Target, a DNA-binding response regulator of the OmpR family from Propionibacteriales: MAQVLVVEDEAKIGALLSSALEANGSGVTWCRDGRAALSAVNARAFDLALLDLGLPDVDGIEVCRLLKRRQPQCVVVVLTARRDEMDVIEGLSRGRTTT

Starting nanobody, numbered sequentially like the target: DVQLVESGGGLVQPGGSLRLSCAASGDGFEDYDLGWYRQAPGKQRELVATIKPLSLTDYADSVKGRFTISRDNAKNTVYLQMNSLRPEDTAVYYCNAHLSTWNGEELDYWGQGTLVTVSS

Predicted starting complex, target first:
């Protein structure tokens, strides 16, 4: 089961991303700020991270650098606009399969 | 191994200021949780301040607004700026570096301490 980190401070978007990923069989850890993301990176390995740079407590670019340094095999996808987030949610909803 | 060496302690009057430094040897300094702890005679060692990766800081309630922790990763050094010092701040101050990772690695290093005395 793929382990996915979602770093997103907006509750509605984070919940939608998490639900779509879970429906596709992923284990999801959803963090709403950089402090939570740091704790998560220290606690488990991730295969994929969806990262919104607009975090309330830290520079999101620094979270990206941390992820790449601490978990070099984790694929980091930076979400730069609301449409990027909605495209991920829609793609996961359409692409869900039994395999 | 990481070695930690504190400096900057001394005797100061109430209301005064001191800056503690902790120089670290070794690689990976920026990944450590760094902290200052203190121990007054007859008391348990207590947390004073921490600075984590991403420059996330935490302070004991007793020092908030008076003490500031910072780090310089290029110099492998963590600092504690202590302002508005009080007699109850008198203690030996210890530098700590801690790293805990998802794969079970646990590293914990302590300095030898530096004495701060606040006395009129």
């Amino acid at each position: 089961m793929a382990q996915v980190l979602v770093v997103e401070d907006e509750a509605k978007i984070g919940a939608l991303l998490s639900s779509a990923l879970e429906a596709n069989g992923s284990g999801v850890t959803w963090c709403r700020d950089g402090r939570a993301a740091l704790s998560a990176v220290n606690a488990r390995a991730f295969d994929l991270a969806l990262l919104d740079l607009g975090l309330p407590d830290v520079d999101g670019i620094e979270v990206c650098r941390l992820l790449k340094r601490r978990q070099p095999q984790c694929v980091v996808v930076v979400l730069t606009a609301r449409r990027d987030e909605m495209d991920v949610i829609e793609g996961l909803s359409r692409g869900r399969t039994t395999t | 191994d990481v070695q930690l060496v504190e400096s900057g302690g001394g005797l100061v009057q109430p209301g005064g200021s001191l800056r503690l430094s902790c120089a670290a040897s070794g690689d990976g300094f920026e990944d450590y949780d760094l902290g200052w702890y203190r121990q007054a005679p007859g008391k348990q060692r207590e947390l004073v301040a921490t600075i984590k990766p991403l420059s996330l800081t935490d302070y004991a309630d007793s020092v908030k607004g008076r003490f500031t922790i910072s780090r310089d990763n290029a110099k492998n050094t963590v600092y504690l700026q202590m302002n508005s010092l009080r007699p109850e701040d008198t203690a030996v101050y210890y530098c700590n570096a801690h790293l805990s990772t998802w794969n079970g690695e646990e590293l914990d290093y302590w300095g030898q301490g530096t004495l701060v005395t606040v006395s009129s």

The complexes described here are computer models, so every binding outcome is a prediction rather than a measurement.

## Round 1: Ser100

Q: The binder's Ser100, in CDR3, only grazes target Asn42. What does aspartate in its place do?

A: It makes a poorer predicted binder, so the starting design remains the current lead. Aspartate also just grazes Asn42, and the contacts do not explain the loss.

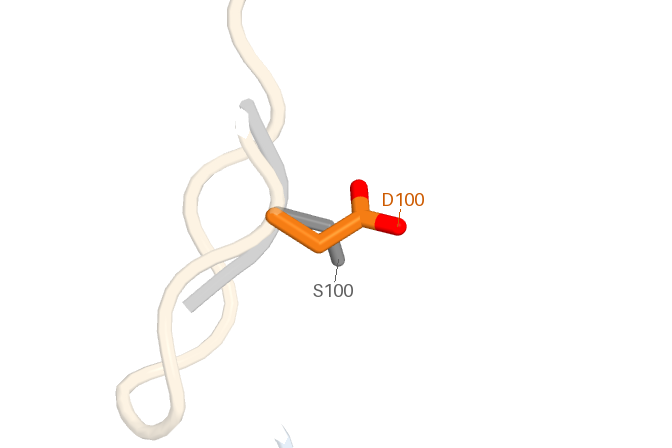
Aspartate in place of Ser100, with the old side chain gray and the new one orange; target residues, blue in close-ups, are too distant to appear. In every panel, a dashed line is a polar contact in that particular model; the text counts only contacts that most of the models share.

## Round 2: Glu30

Q: In CDR1, Glu30 lies against target Arg69 and forms a salt bridge with it. How does tryptophan in place of Glu30 fare?

A: The variant is a far poorer predicted binder and cannot be placed reliably on the target. Losing the charge pair, adding a bulky ring, or both may be responsible.

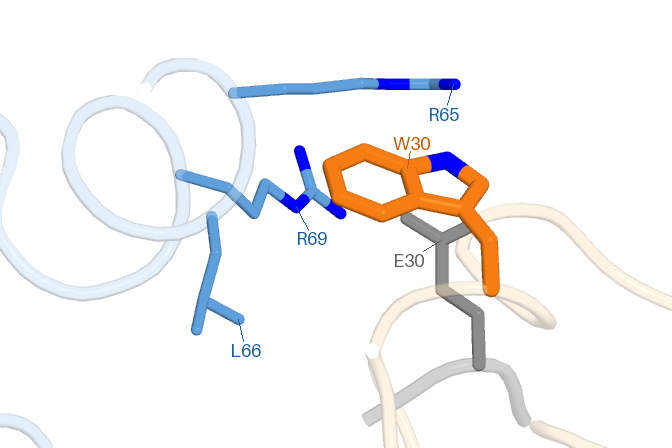
Tryptophan in place of Glu30, with target Arg65, Leu66 and Arg69.

## Round 3: Ser100 and Trp102

Q: CDR3's Trp102 shares a backbone hydrogen bond with target Asn42 and rests on Ala43, Arg44 and Ala45, while binder Ser100 skims Asn42. What about tyrosine in place of Trp102 with aspartate in place of Ser100?

A: The pair gives a better predicted binder and is carried forward. Tyrosine keeps those contacts and also packs against Asn42, which aspartate only skims. Since aspartate alone hurt, tyrosine probably supplies the gain, perhaps because its smaller ring fits more easily.

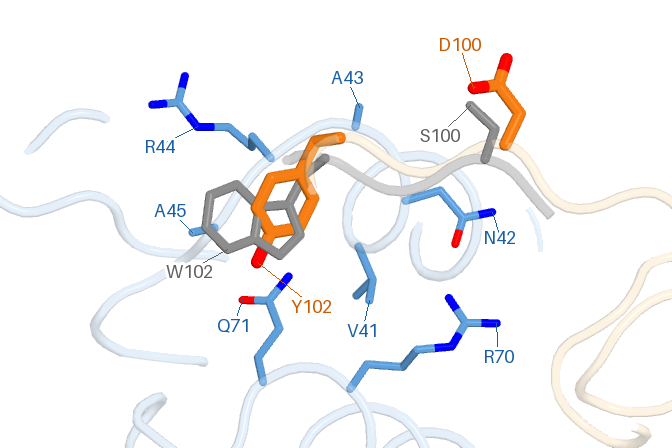
Tyrosine in place of Trp102 and aspartate in place of Ser100, with target Val41 through Ala45.

## Round 4: Thr101

Q: In the current lead, Thr101 sits against target Asn42. What happens with glycine in its place?

A: A much poorer predicted binder results. Glycine hardly reaches Asn42, binder Tyr102 trades its packing on Asn42 for target Gln71, and binder Asp31 loses its salt bridge and backbone hydrogen bond to target Arg70. Glycine's flexibility may unsettle CDR3 and the contacts around it.

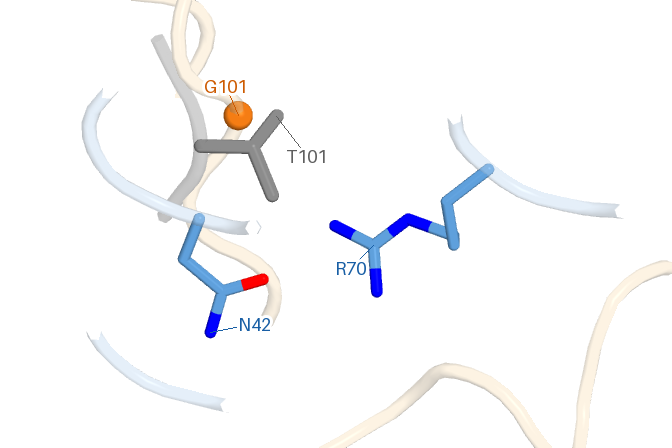
Glycine in place of Thr101, with target Asn42 and Arg70.

## Round 5: Glu105

Q: Glu105, in CDR3, has no lasting contact with the target. What does proline in its place do?

A: This is a better predicted binder and becomes the current lead. Proline makes no lasting contact either, so the effect is presumably indirect, perhaps through a stiffer loop or the removal of a charge.

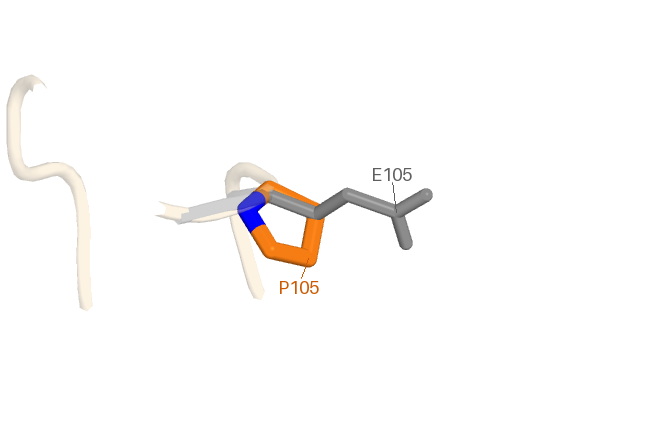
Proline in place of Glu105, with no target residue near enough to draw.

## Round 6: Asp100

Q: Binder Asp100 brushes target Asn42. How does the longer glutamate compare in its place?

A: Predicted binding is about the same, and aspartate stays. Glutamate carries the same charge and still only brushes Asn42.

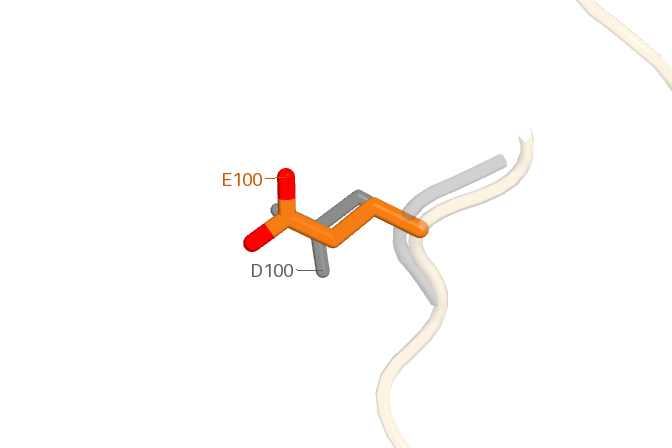
Glutamate in place of Asp100, with no target residue in range.

## Round 7: Leu56

Q: In CDR2, Leu56 packs against target Arg35 and Val58. What follows from tyrosine in place of Leu56?

A: The design becomes a far poorer predicted binder, with no dependable pose. The longer, rigid ring may not fit where leucine does.

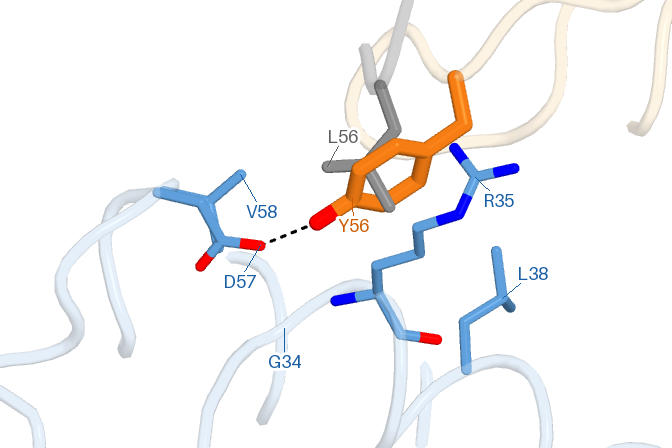
Tyrosine in place of Leu56, with target Arg35, Asp57 and Val58 among the residues shown.

## Round 8: Thr101 and Tyr102

Q: Binder Thr101 touches target Asn42, and binder Tyr102 lies along Asn42 through Ala45. What about phenylalanine in place of Thr101 with tryptophan in place of Tyr102?

A: Together they make a much poorer predicted binder. Both positions keep their contacts, which leaves the drop unexplained. Two enlarged neighbors might strain the loop, but neither can be singled out.

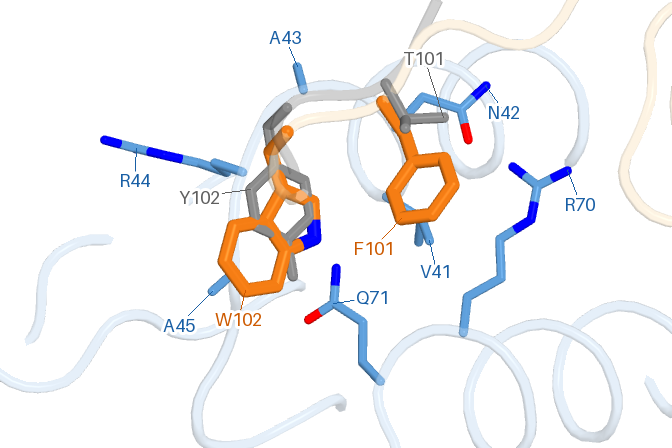
Phenylalanine in place of Thr101 and tryptophan in place of Tyr102, with target Val41 through Ala45.

## Round 9: Lys52

Q: CDR2's Lys52 leans on target Leu38. How does asparagine fare in its place?

A: It yields a better predicted binder, and the mutation is kept. Asparagine still meets Leu38, while binder Leu56 loses its packing on target Val58. The contacts show no obvious gain, but removing a positive charge near target Arg35 may ease repulsion.

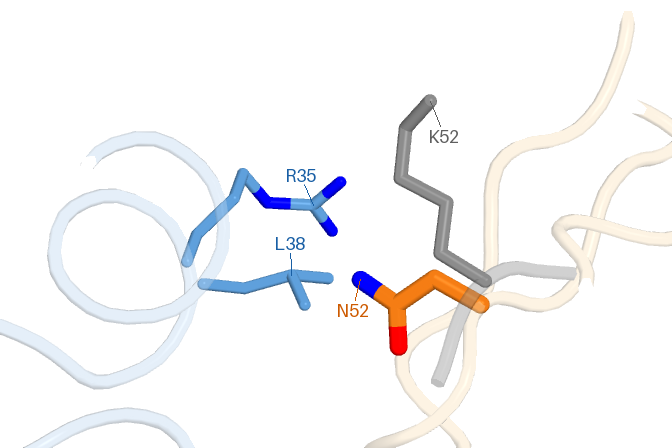
Asparagine in place of Lys52, with target Arg35 and Leu38.

## Round 10: Asp100 and Tyr102

Q: Binder Asp100 grazes target Asn42, while binder Tyr102 bonds to that residue's backbone and covers Ala43 through Ala45. What do serine in place of Asp100 and phenylalanine in place of Tyr102 do?

A: They give a comparable predicted binder, so the current lead stands. The contacts persist, suggesting that neither the aspartate's charge nor the tyrosine's hydroxyl is essential.

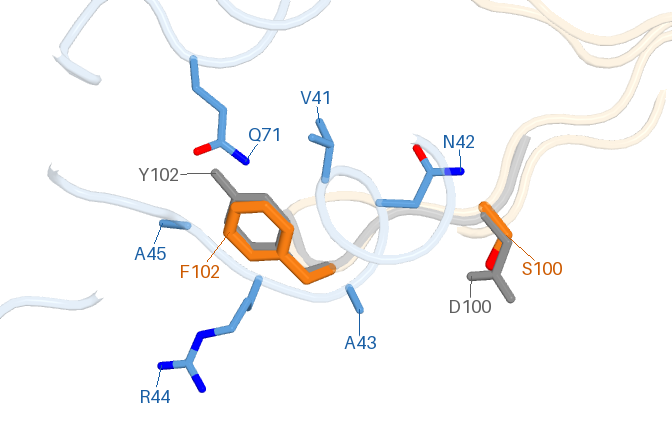
Serine in place of Asp100 and phenylalanine in place of Tyr102, with target Val41 through Ala45.

## Round 11: Leu99

Q: Leu99, in CDR3, makes glancing contact with target Arg70. What is the effect of isoleucine in its place?

A: Predicted binding hardly moves, and leucine is retained. Isoleucine has no consistent target contact, so the touch on Arg70 probably matters little.

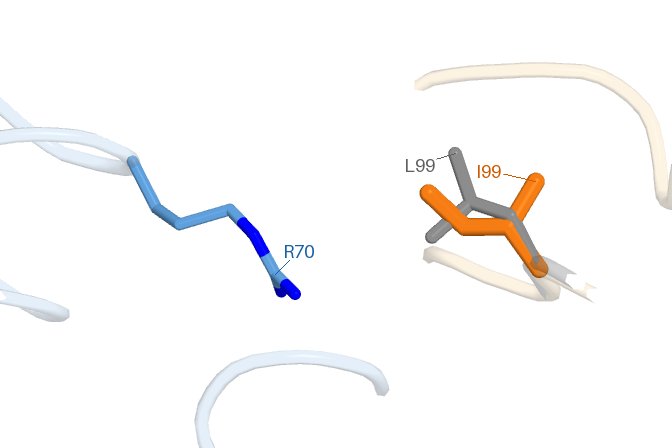
Isoleucine in place of Leu99, with target Arg70.

## Round 12: Pro53

Q: In CDR2, Pro53 rests on target Leu38. How does alanine in place of Pro53 compare?

A: It is about as good a predicted binder, and proline stays. Alanine keeps the Leu38 contact, and binder Leu54 now reaches Leu38 too. A small nonpolar side chain seems sufficient.

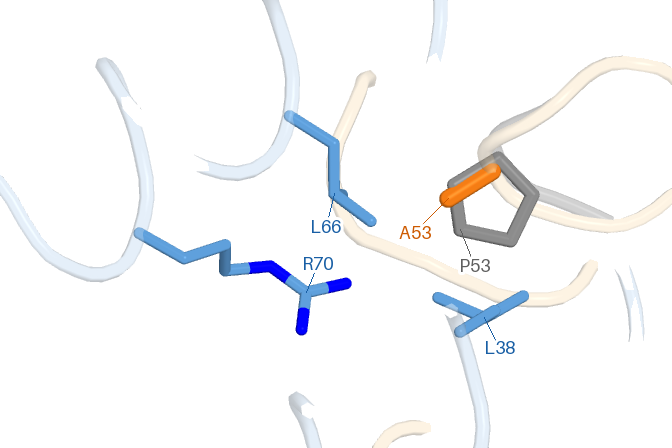
Alanine in place of Pro53, with target Leu38, Leu66 and Arg70.

## Round 13: Asp31 and Asp33

Q: CDR1's Asp31 forms salt bridges with target Arg69 and Arg70, and also holds Arg70 by packing and a backbone hydrogen bond. Binder Asp33 has no stable target contact. What about isoleucine in place of Asp31 with glutamate in place of Asp33?

A: The result is a far poorer predicted binder. Isoleucine only skims target Leu66, Arg69 and Arg70, and glutamate finds no steady partner. Other contacts rearrange, with binder Leu54 leaving target Val58 and binder Thr101 leaving target Asn42. Losing the polar bonds to the arginines is a plausible cause, though neither mutation is tested alone.

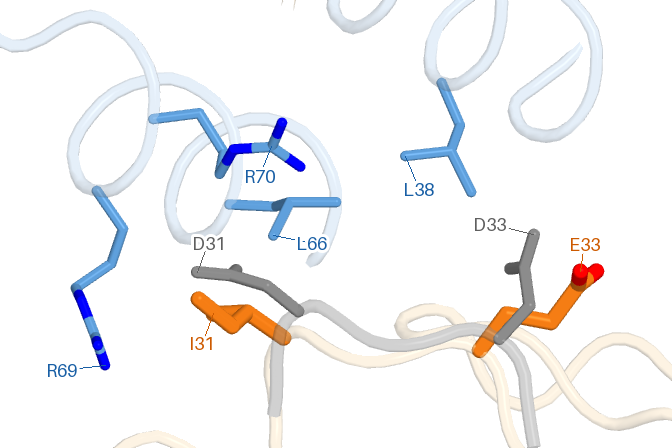
Isoleucine in place of Asp31 and glutamate in place of Asp33, with target Leu38, Leu66, Arg69 and Arg70.

## Round 14: Asp31

Q: Binder Asp31 pairs its charge with target Arg69 and Arg70. What happens with asparagine in its place?

A: The variant is a similar predicted binder, and aspartate remains. Asparagine hydrogen-bonds to Arg69 and packs against Arg70, although the salt bridges vanish, including binder Glu30's to Arg69. A compact polar group apparently serves here even without a charge.

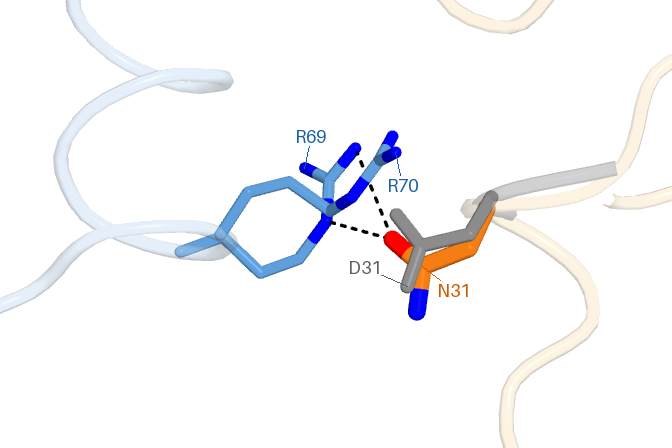
Asparagine in place of Asp31, with target Arg69 and Arg70.

## Round 15: Asp33 and Pro53

Q: Binder Asp33 lacks a regular target partner, and binder Pro53 touches target Leu38. What do tryptophan in place of Asp33 and leucine in place of Pro53 do?

A: They produce a much poorer predicted binder. Both new residues press on Leu38, but packing is lost between binder Asp31 and target Arg70, and between binder Thr101 and target Asn42. Bulk at either position may wedge the surfaces apart.

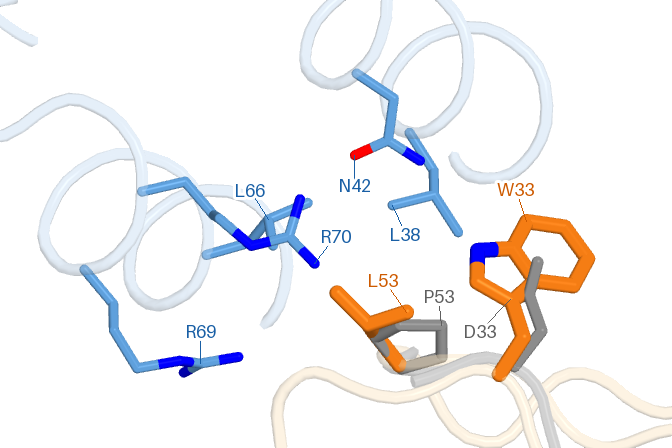
Tryptophan in place of Asp33 and leucine in place of Pro53, with target Leu38, Asn42 and Arg70 among those drawn.

## Round 16: Tyr102

Q: Binder Tyr102 bonds to the backbone of target Asn42 and lies over Ala43 through Ala45. How does phenylalanine in its place fare alone?

A: Predicted binding is essentially unchanged, and tyrosine stays. Phenylalanine makes the same contacts, so the hydroxyl looks dispensable.

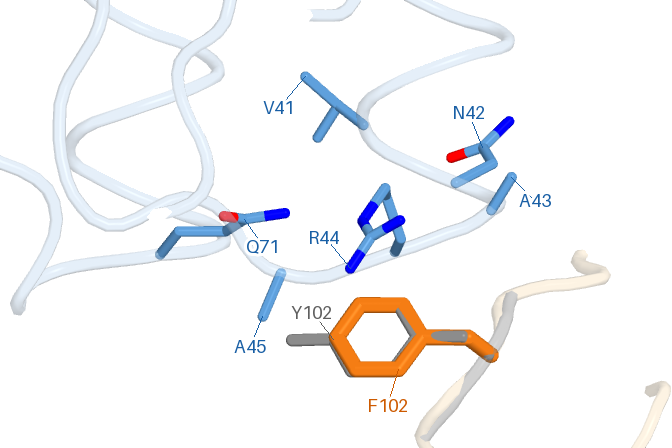
Phenylalanine in place of Tyr102, with target Val41 through Ala45 and Gln71.

## Round 17: Tyr102 again

Q: What about serine in place of Tyr102, at that same stretch from target Asn42 to Ala45?

A: Serine makes a far poorer predicted binder. The pose shifts, and serine meets target Arg70, Gln71 and Gln73 instead. CDR1 forms new salt bridges, but its Glu30 loses target Arg69. An aromatic ring probably anchors CDR3 at its original site.

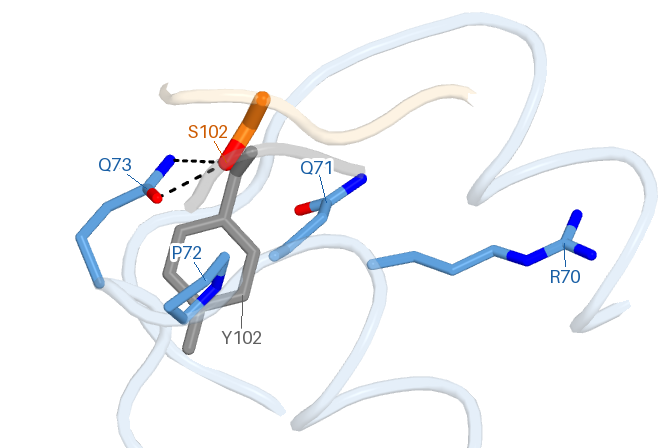
Serine in place of Tyr102, with the old binder laid onto the new pose beside target Arg70 through Gln73.

## Round 18: Pro53

Q: Binder Pro53 sits against target Leu38. What does phenylalanine in its place do?

A: This is a much poorer predicted binder, and its placement is uncertain. Given that alanine is tolerated, the site likely lacks room for a large ring.

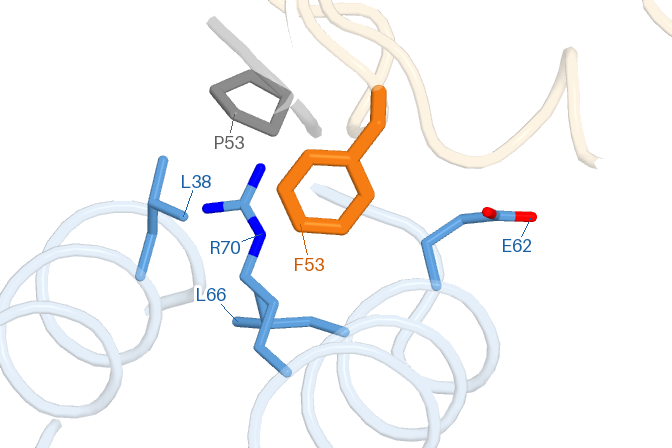
Phenylalanine in place of Pro53, with target Leu38, Glu62, Leu66 and Arg70.

## Round 19: Pro53 and Leu54

Q: Binder Pro53 touches target Leu38, and binder Leu54 nestles among target Gly34, Val58, Glu62, Val63 and Leu66. What follows from alanine in place of Pro53 with arginine in place of Leu54?

A: A far poorer predicted binder emerges, without a trustworthy pose. Alanine alone made little difference, which points to arginine, whose long, charged side chain probably suits this mostly nonpolar patch badly.

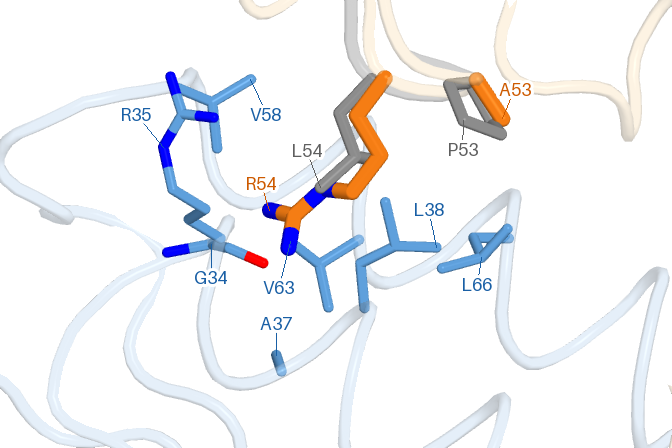
Alanine in place of Pro53 and arginine in place of Leu54, laid onto the earlier pose near target Leu38, Val58, Val63 and Leu66.

## What the predictions favor

The best design overall: DVQLVESGGGLVQPGGSLRLSCAASGDGFEDYDLGWYRQAPGKQRELVATINPLSLTDYADSVKGRFTISRDNAKNTVYLQMNSLRPEDTAVYYCNAHLDTYNGPELDYWGQGTLVTVSS

It carries asparagine in place of Lys52, aspartate in place of Ser100, tyrosine in place of Trp102 and proline in place of Glu105. It is a far better predicted binder than the start, with a confidently modeled interface.

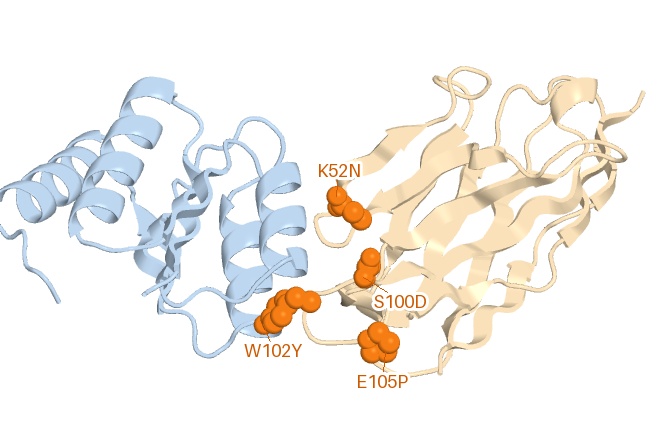
The final complex, with the target pale blue, the binder pale orange and the side chains that differ from the start as orange spheres.

In CDR1, the predictions favor polar partners for target Arg69 and Arg70: glutamate at position 30 and aspartate or asparagine at 31. In CDR2, they favor asparagine over lysine at 52 and a small proline or alanine at 53, both against target Leu38. Leucine suits position 54, on the nonpolar patch, and position 56, beside target Arg35. Binder Asp58 forms a salt bridge with Arg35, but its importance is untested.

In CDR3, the models prefer threonine at 101 against target Asn42, tyrosine or phenylalanine at 102 over target Ala43 through Ala45, and proline at 105, outside the contact surface. Positions 99 and 100 tolerate modest changes in the later designs.

The predictions argue against large rings at binder positions 30, 53 and 56, arginine at 54, glycine at 101 and serine at 102. Isoleucine at 31, larger residues at 33 and phenylalanine at 101 are also suspect, though each appears only alongside another mutation.